The target was a histidine phosphatase family protein from Thermoproteota. Its site combined an arginine-rich region with neighbouring loops that offered proline and glycine surfaces beside acidic side chains. The binder was a 66-residue minibinder with three helices.

Target sequence: MAVFALMRHGRAVSRDVAGGDEERWLLPEARVEVELVARVLPFKPSRVYSSPLRRARETAEIVAGVWGSRVEVVEWLAPGRLSCLELRGVELDEVVLVGHNPDLEELLACLTGGRVRLRPGGLAVVEAVEPLESTGTLLELVQPETLRRLVGGGRQA

Starting binder sequence: MKSILERFLDILERLGEEDYGFDEDEVEDLENYYRRYIRRNGLNLDDFDEEMLADVVAEFAEERSQ

Predicted complex (target, then binder):
């Protein structure tokens, strides 16, 4: 039994601004959103795994900074590489995986059998067991816009 | 000078926006989907032309509508 989080990196500058996809960096408002989401994690991450892409690394560093955890960059979180099969044998309990859609949404479907929308900076907490496929329960889904409304006071002005 | 990958990503973006009304988040998902499509089918960038890119966009759009 493992409880772990899947997090989509925060919104980043366009490919044109960064001069290519790999070095796109987080927007300032995305950094604030990621910090808010990280603060509501139901566990202290034992490890924060990150895609090698800059926007994922920056997201992972924010999460790790909130909790005093370590970031580990792994190729199996890069766009197009993550699947249920790729997770088999990974120590998942109390880790955060920072990656990309559609890989993350398809992984959630594989684990839980459900369709879950994950916005930039969004985080899903899942409980699952090996061999992972169809064994998962979605425990929490946290979207940045929900937290922004809460922190912003929810006023109707 | 853009690489072949960046040129193909530009084409995917145009097709997604023009043909399917994709927003920025959907375009990013499409671009990542393309990387996975190549990997899962054992293809190289040299294996693609614009007609094949249009087919990738259509498949992505169909999968999202399920």

All structures and binding effects described here were computed, not measured, and could be mistaken.

## Round 1: E13I+Y33E+R35H

E13I+Y33E+R35H made predicted binding much weaker than for the starting design. Binder Glu13 and Arg35 had formed salt bridges with target Arg15 and Asp21, respectively, while binder Tyr33 had rested on target Pro102. The variant could not be placed reliably, so no single swap could be blamed.

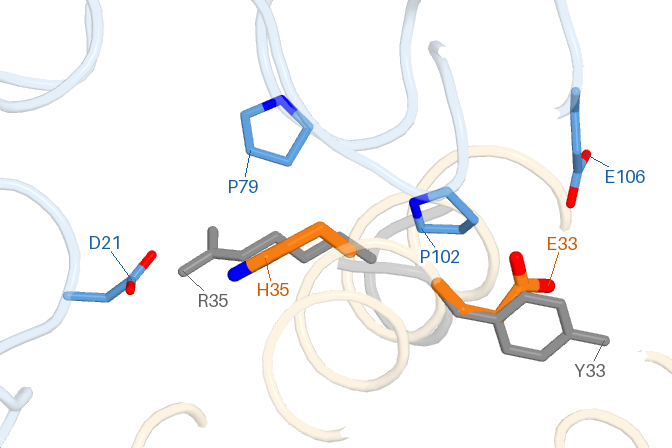
Y33E and R35H, overlaid on the earlier pose near target Asp21 and Pro102, with old side chains gray, new ones orange and target residues blue. These views use one predicted model apiece and draw its polar contacts as dashes; a bond that most other predictions lack is treated as absent in the text.

## Round 2: E31I+R39Y+E63Y

The E31I+R39Y+E63Y variant probably bound more strongly, according to the model, and became the current lead. Each swap removed a charge lying near a like charge: binder Glu31 near target Asp21, binder Arg39 near target Arg81, and binder Glu63 near target Glu106.

In the binder, Tyr39 kept the contact with target Arg81, Tyr63 settled against target Pro102, and Arg35 gained a salt bridge to target Glu22. Reduced repulsion and added packing plausibly outweighed the lost bridge from position 31 to target Arg15, though individual contributions were not separated.

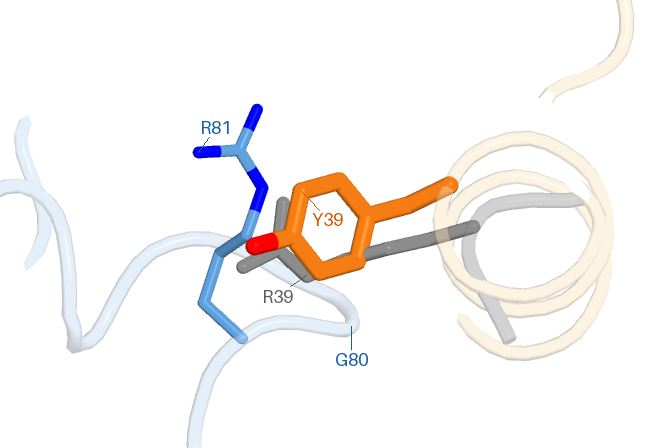
R39Y beside target Gly80 and Arg81.

## Round 3: E24D+E28Q+N32H

With E24D+E28Q+N32H, predicted binding came out far weaker than for the current lead. Binder Glu24 had only grazed the target, but binder Glu28 had bridged to target Arg24 and Arg55 and hydrogen-bonded to His9. Binder Asn32 had lain against target Pro79 and bonded to the Asn101 backbone. Disturbing these polar contacts may explain why no dependable pose emerged.

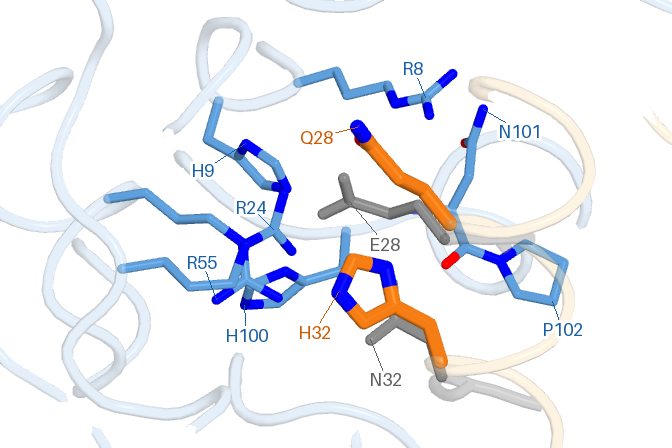
N32H and E28Q near target His9, Arg24, Arg55 and Asn101.

## Round 4: D10N

Relative to the current lead, D10N seemed to disfavor complex formation in the model. Binder Asp10 had formed a salt bridge with target Arg15, whereas the similarly sized but neutral asparagine made only a hydrogen bond. The attraction to Arg15 apparently mattered more than any repulsion from nearby target Asp16.

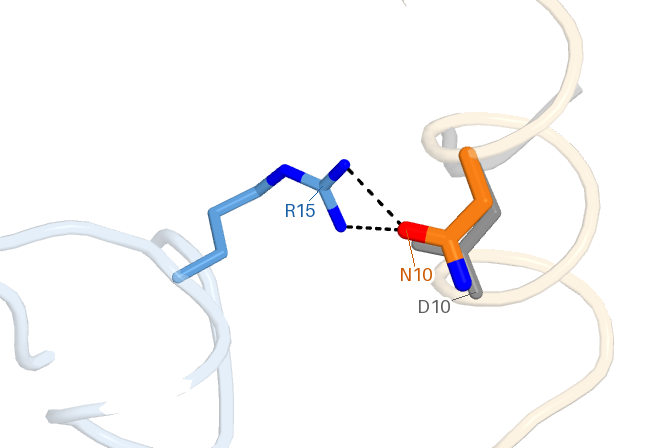
D10N beside target Arg15.

## Round 5: E28Q

E28Q sharply weakened predicted binding. Binder Gln28 lost the salt bridges to target Arg24 and Arg55 and the hydrogen bond to His9. Elsewhere, binder Asp25 lost a bridge to target Arg119, and binder Tyr63 left target Pro102. Because glutamine nearly matches glutamate in shape, the negative charge was probably what counted. This swap alone could have accounted for round 3.

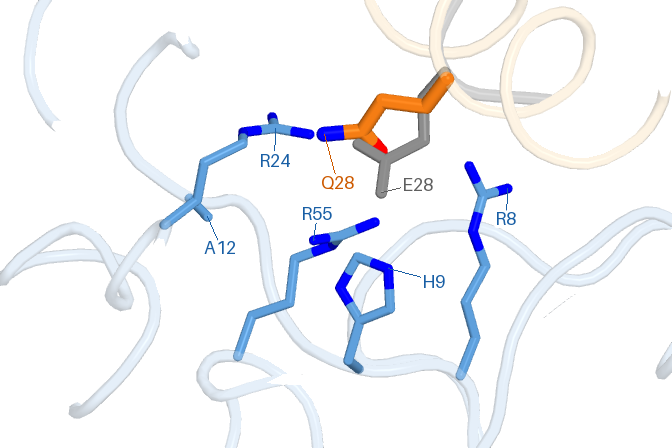
E28Q near target Arg8, His9, Arg24 and Arg55.

## Round 6: R36F

R36F made computed binding much weaker. Binder Arg36 had lain across target Gly80 and paired with the carboxylates of Asp103 and Glu106. Phenylalanine kept the Gly80 contact but offered those acids no partner, suggesting that packing could not replace the positive charge.

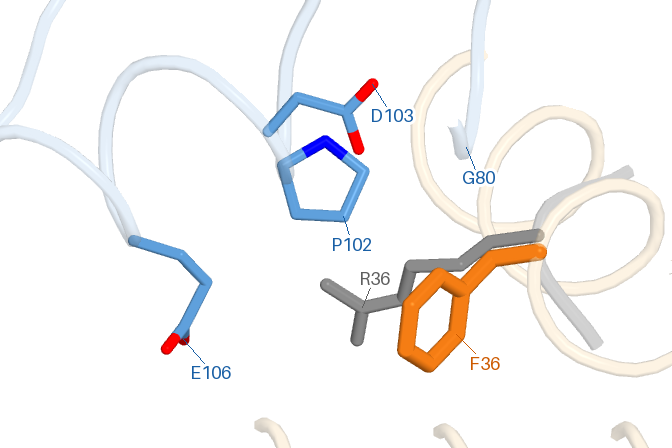
R36F near target Gly80, Asp103 and Glu106.

## Round 7: E28K+D29G

The E28K+D29G variant was predicted to bind far less strongly, and its position on the target was uncertain. Binder Lys28 brought a positive charge where glutamate had engaged target Arg24 and Arg55. Binder Gly29 removed the side chain that had bridged to target Arg8 and touched Asn101, and glycine also tends to destabilize helices. Either swap could have contributed.

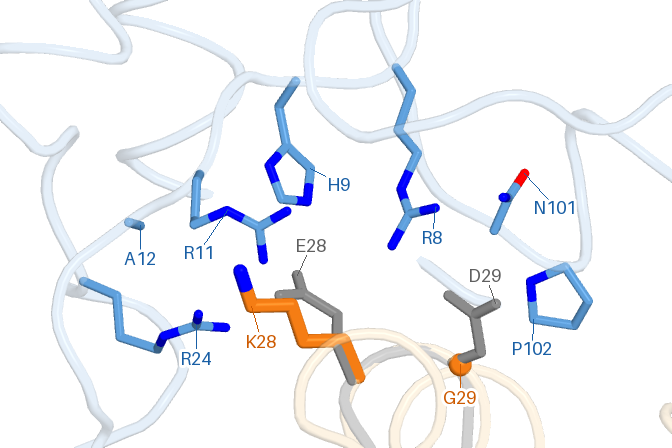
E28K and D29G, overlaid on the earlier pose near target Arg8, Arg24 and Asn101.

## Round 8: E13T+Y33L+R36Y

With E13T+Y33L+R36Y, modelled binding came out far below that of the current lead. Binder Thr13 reduced a salt bridge with target Arg15 to a hydrogen bond. Binder Leu33 met target Pro102 more fully than Tyr33 had, but binder Tyr63 lost that contact. Binder Tyr36 still covered target Gly80, without the bridges to Asp103 and Glu106. This echoed round 6, although the other swaps may have shared the blame.

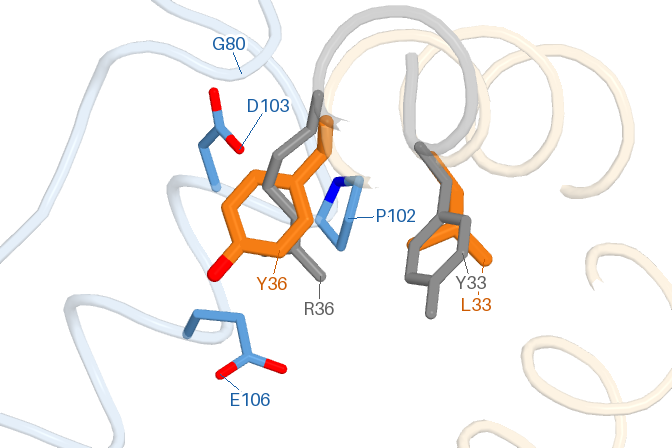
R36Y and Y33L near target Gly80, Pro102, Asp103 and Glu106.

## Round 9: D29Q

Relative to the current lead, D29Q seemed to favor the predicted complex, and it was carried forward. Binder Asp29 had bridged to target Arg8 but sat near target Glu105. Glutamine removed that like-charge pairing while staying against target Asn101.

Binder Asp25 and Glu28 now both bridged to target Arg8, with Asp25 leaving target Arg11, Arg119 and Pro120. Giving up a salt bridge may have been affordable because neighbouring acids took it over.

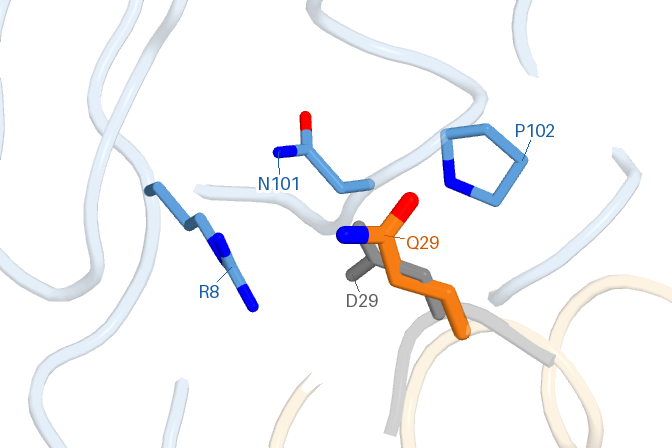
D29Q near target Arg8, Asn101 and Pro102.

## Round 10: D25G+I31V+R36M

D25G+I31V+R36M greatly weakened predicted binding and left no trustworthy pose. The swaps removed the acid at binder position 25 that paired with target Arg8, and the base at position 36 that paired with target Asp103 and Glu106. These losses seemed likelier causes than shortening binder Ile31, which had only brushed target Arg15 and Asp21.

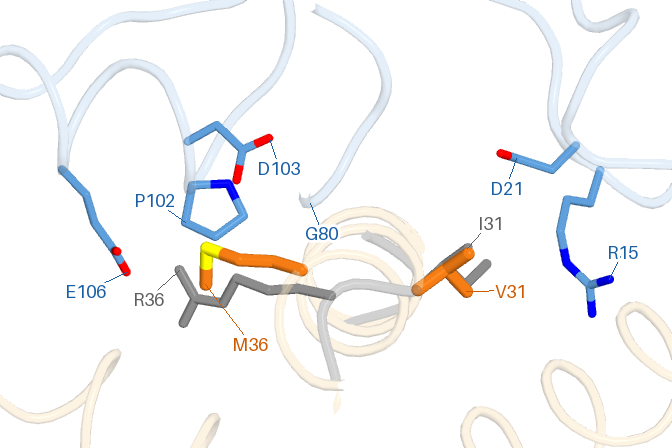
R36M and I31V near target Arg15, Asp21, Asp103 and Glu106.

## Round 11: E6K+N32R+Y63R

E6K+N32R+Y63R made expected binding much weaker, again without a reliable pose. Binder Lys6 reversed a charge that had paired with target Arg15. Binder Arg32 put a long side chain where asparagine had fitted against target Pro79 and Asn101. Binder Arg63 replaced a tyrosine that, in the current lead, touched target Pro102 and hydrogen-bonded to Glu106. Repulsion, crowding and lost packing were all possible causes.

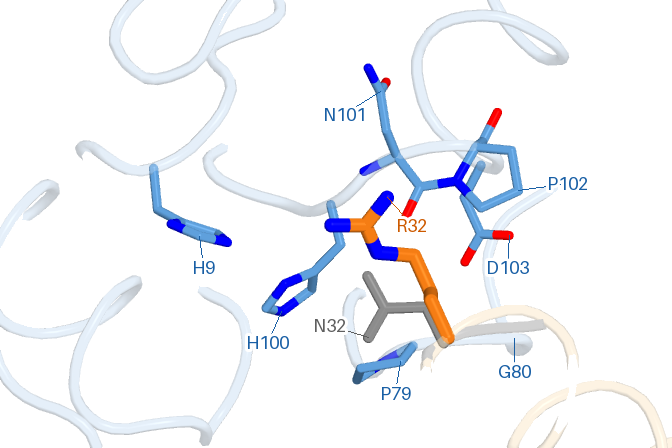
N32R, overlaid on the earlier pose near target Pro79, His100 and Asn101.

## Round 12: Q29S

The Q29S variant probably bound less strongly, as modelled. Binder Ser29 made only glancing contact with target Asn101, and a regained bridge from binder Asp25 to target Arg119 did not compensate. Neutrality alone was apparently insufficient: the side chain also needed the reach to pack.

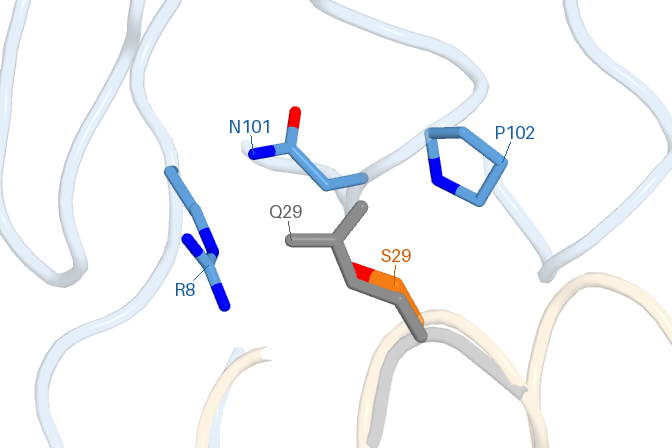
Q29S near target Arg8, Asn101 and Pro102.

## Round 13: E6N+Y39F

With E6N+Y39F, predicted binding came out weaker than for the current lead. Binder Glu6 had bridged to target Arg15, touched Gly20 and bonded to the Asp21 backbone, whereas asparagine offered only a hydrogen bond to Arg15. Binder Phe39 stayed against target Arg81, so position 6 was the likelier, though unproven, cause.

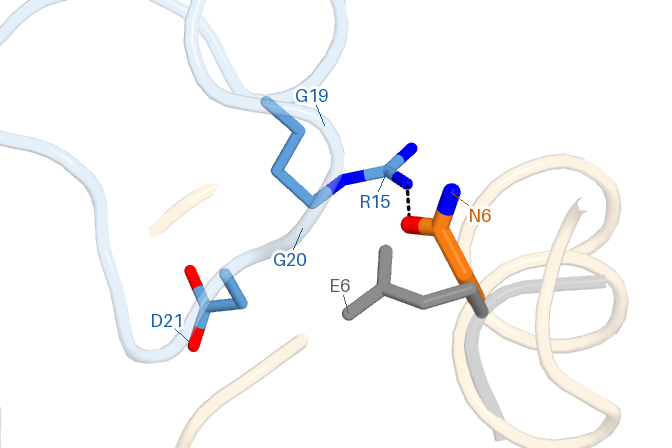
E6N near target Arg15, Gly20 and Asp21.

## Round 14: L9F

Relative to the current lead, L9F seemed to leave predicted complex formation essentially unaffected, and it was not kept. Binder Phe9 preserved leucine's packing and backbone hydrogen bond with target Arg15 and also reached target Asp21, while binder Ile31 closed against Arg15. The contacts did not explain the lack of gain.

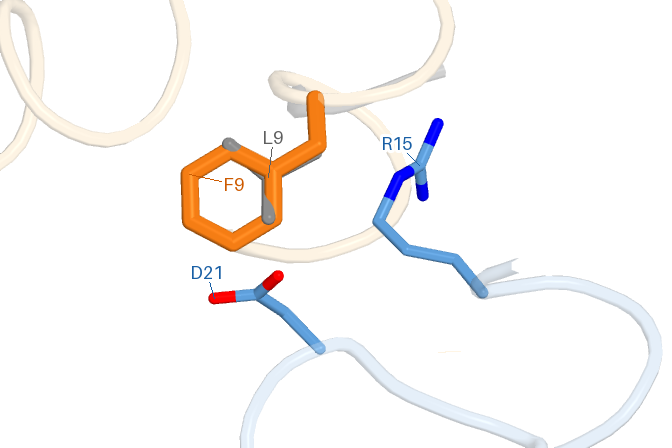
L9F beside target Arg15 and Asp21.

## Round 15: R35F+R36K+R40K

R35F+R36K+R40K weakened predicted binding. Binder Phe35 stayed against target Pro79 but lost arginine's bridges to Asp21 and Glu22. Binder Lys36 retained the bridge to target Glu106 but not to Asp103, perhaps because lysine lacks arginine's broad charged tip. Binder position 40 lost only faint contacts. Gains from binder Glu28 to target His9 and binder Ile31 to target Arg15 evidently did not offset the combined cost.

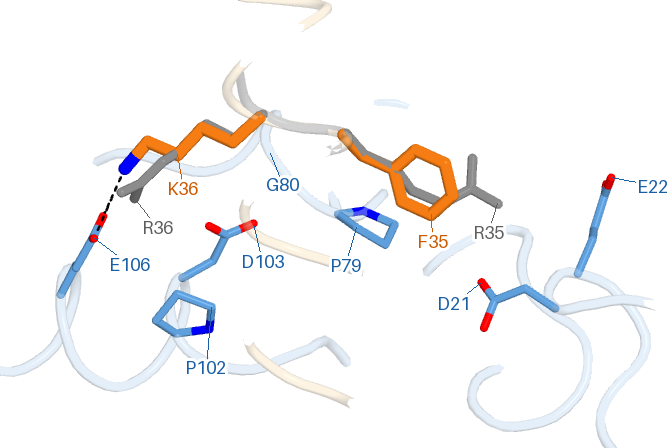
R36K and R35F near target Asp21, Glu22, Pro79, Asp103 and Glu106.

## Round 16: E17K+R35Y

E17K+R35Y made predicted binding stronger, and both swaps were kept. Binder Tyr35 gave up the bridges to target Asp21 and Glu22, but remained against Pro79 and hydrogen-bonded to Asp21, which phenylalanine's ring could not do. Binder Ile31 also settled against target Arg15. Binder position 17 had no lasting target contact before or after, yet an effect on overall charge or helix stability remained possible, so tyrosine could not take sole credit.

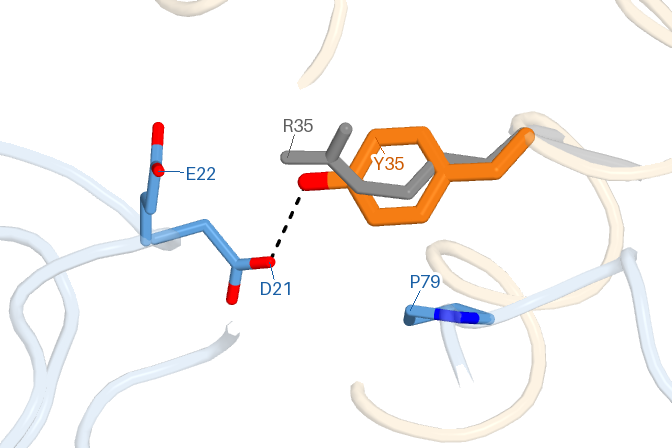
R35Y near target Asp21, Glu22 and Pro79.

## What the predictions favored

The best design carried E17K+D29Q+E31I+R35Y+R39Y+E63Y. It had a confidently modelled interface and was predicted to bind far better than the starting design.

Final binder sequence: MKSILERFLDILERLGKEDYGFDEDEVEQLINYYYRYIYRNGLNLDDFDEEMLADVVAEFAEYRSQ

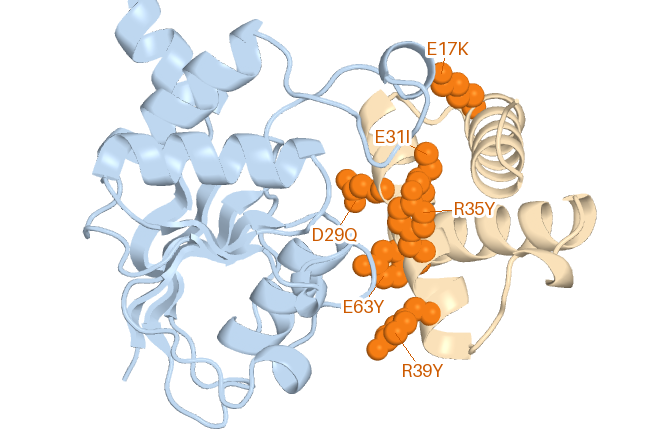
The final complex, with the target pale blue, the binder pale orange and side chains differing from the start shown as orange spheres.

The predictions favored acids facing the target's arginines: binder Glu6, Asp10 and Glu13 around target Arg15, binder Asp25 at target Arg8, and binder Glu28 among target Arg8, Arg24 and Arg55. Opposite target Asp103 and Glu106, they favored arginine at binder position 36. Single swaps gave the firmest support for the charges at positions 28 and 36, followed by position 10.

Around these anchors, the preferred side chains were neutral and large enough to pack. Binder Gln29 and Asn32 met target Asn101, while binder Leu9 and Ile31 met target Arg15. Binder tyrosines 35, 39 and 63 covered target Pro79, Arg81 and Pro102, respectively, although each was introduced alongside other swaps.

The predictions argued against neutralizing or reversing the anchoring charges, shrinking position 29, and leaving like charges face to face where a neutral side chain could fill the space.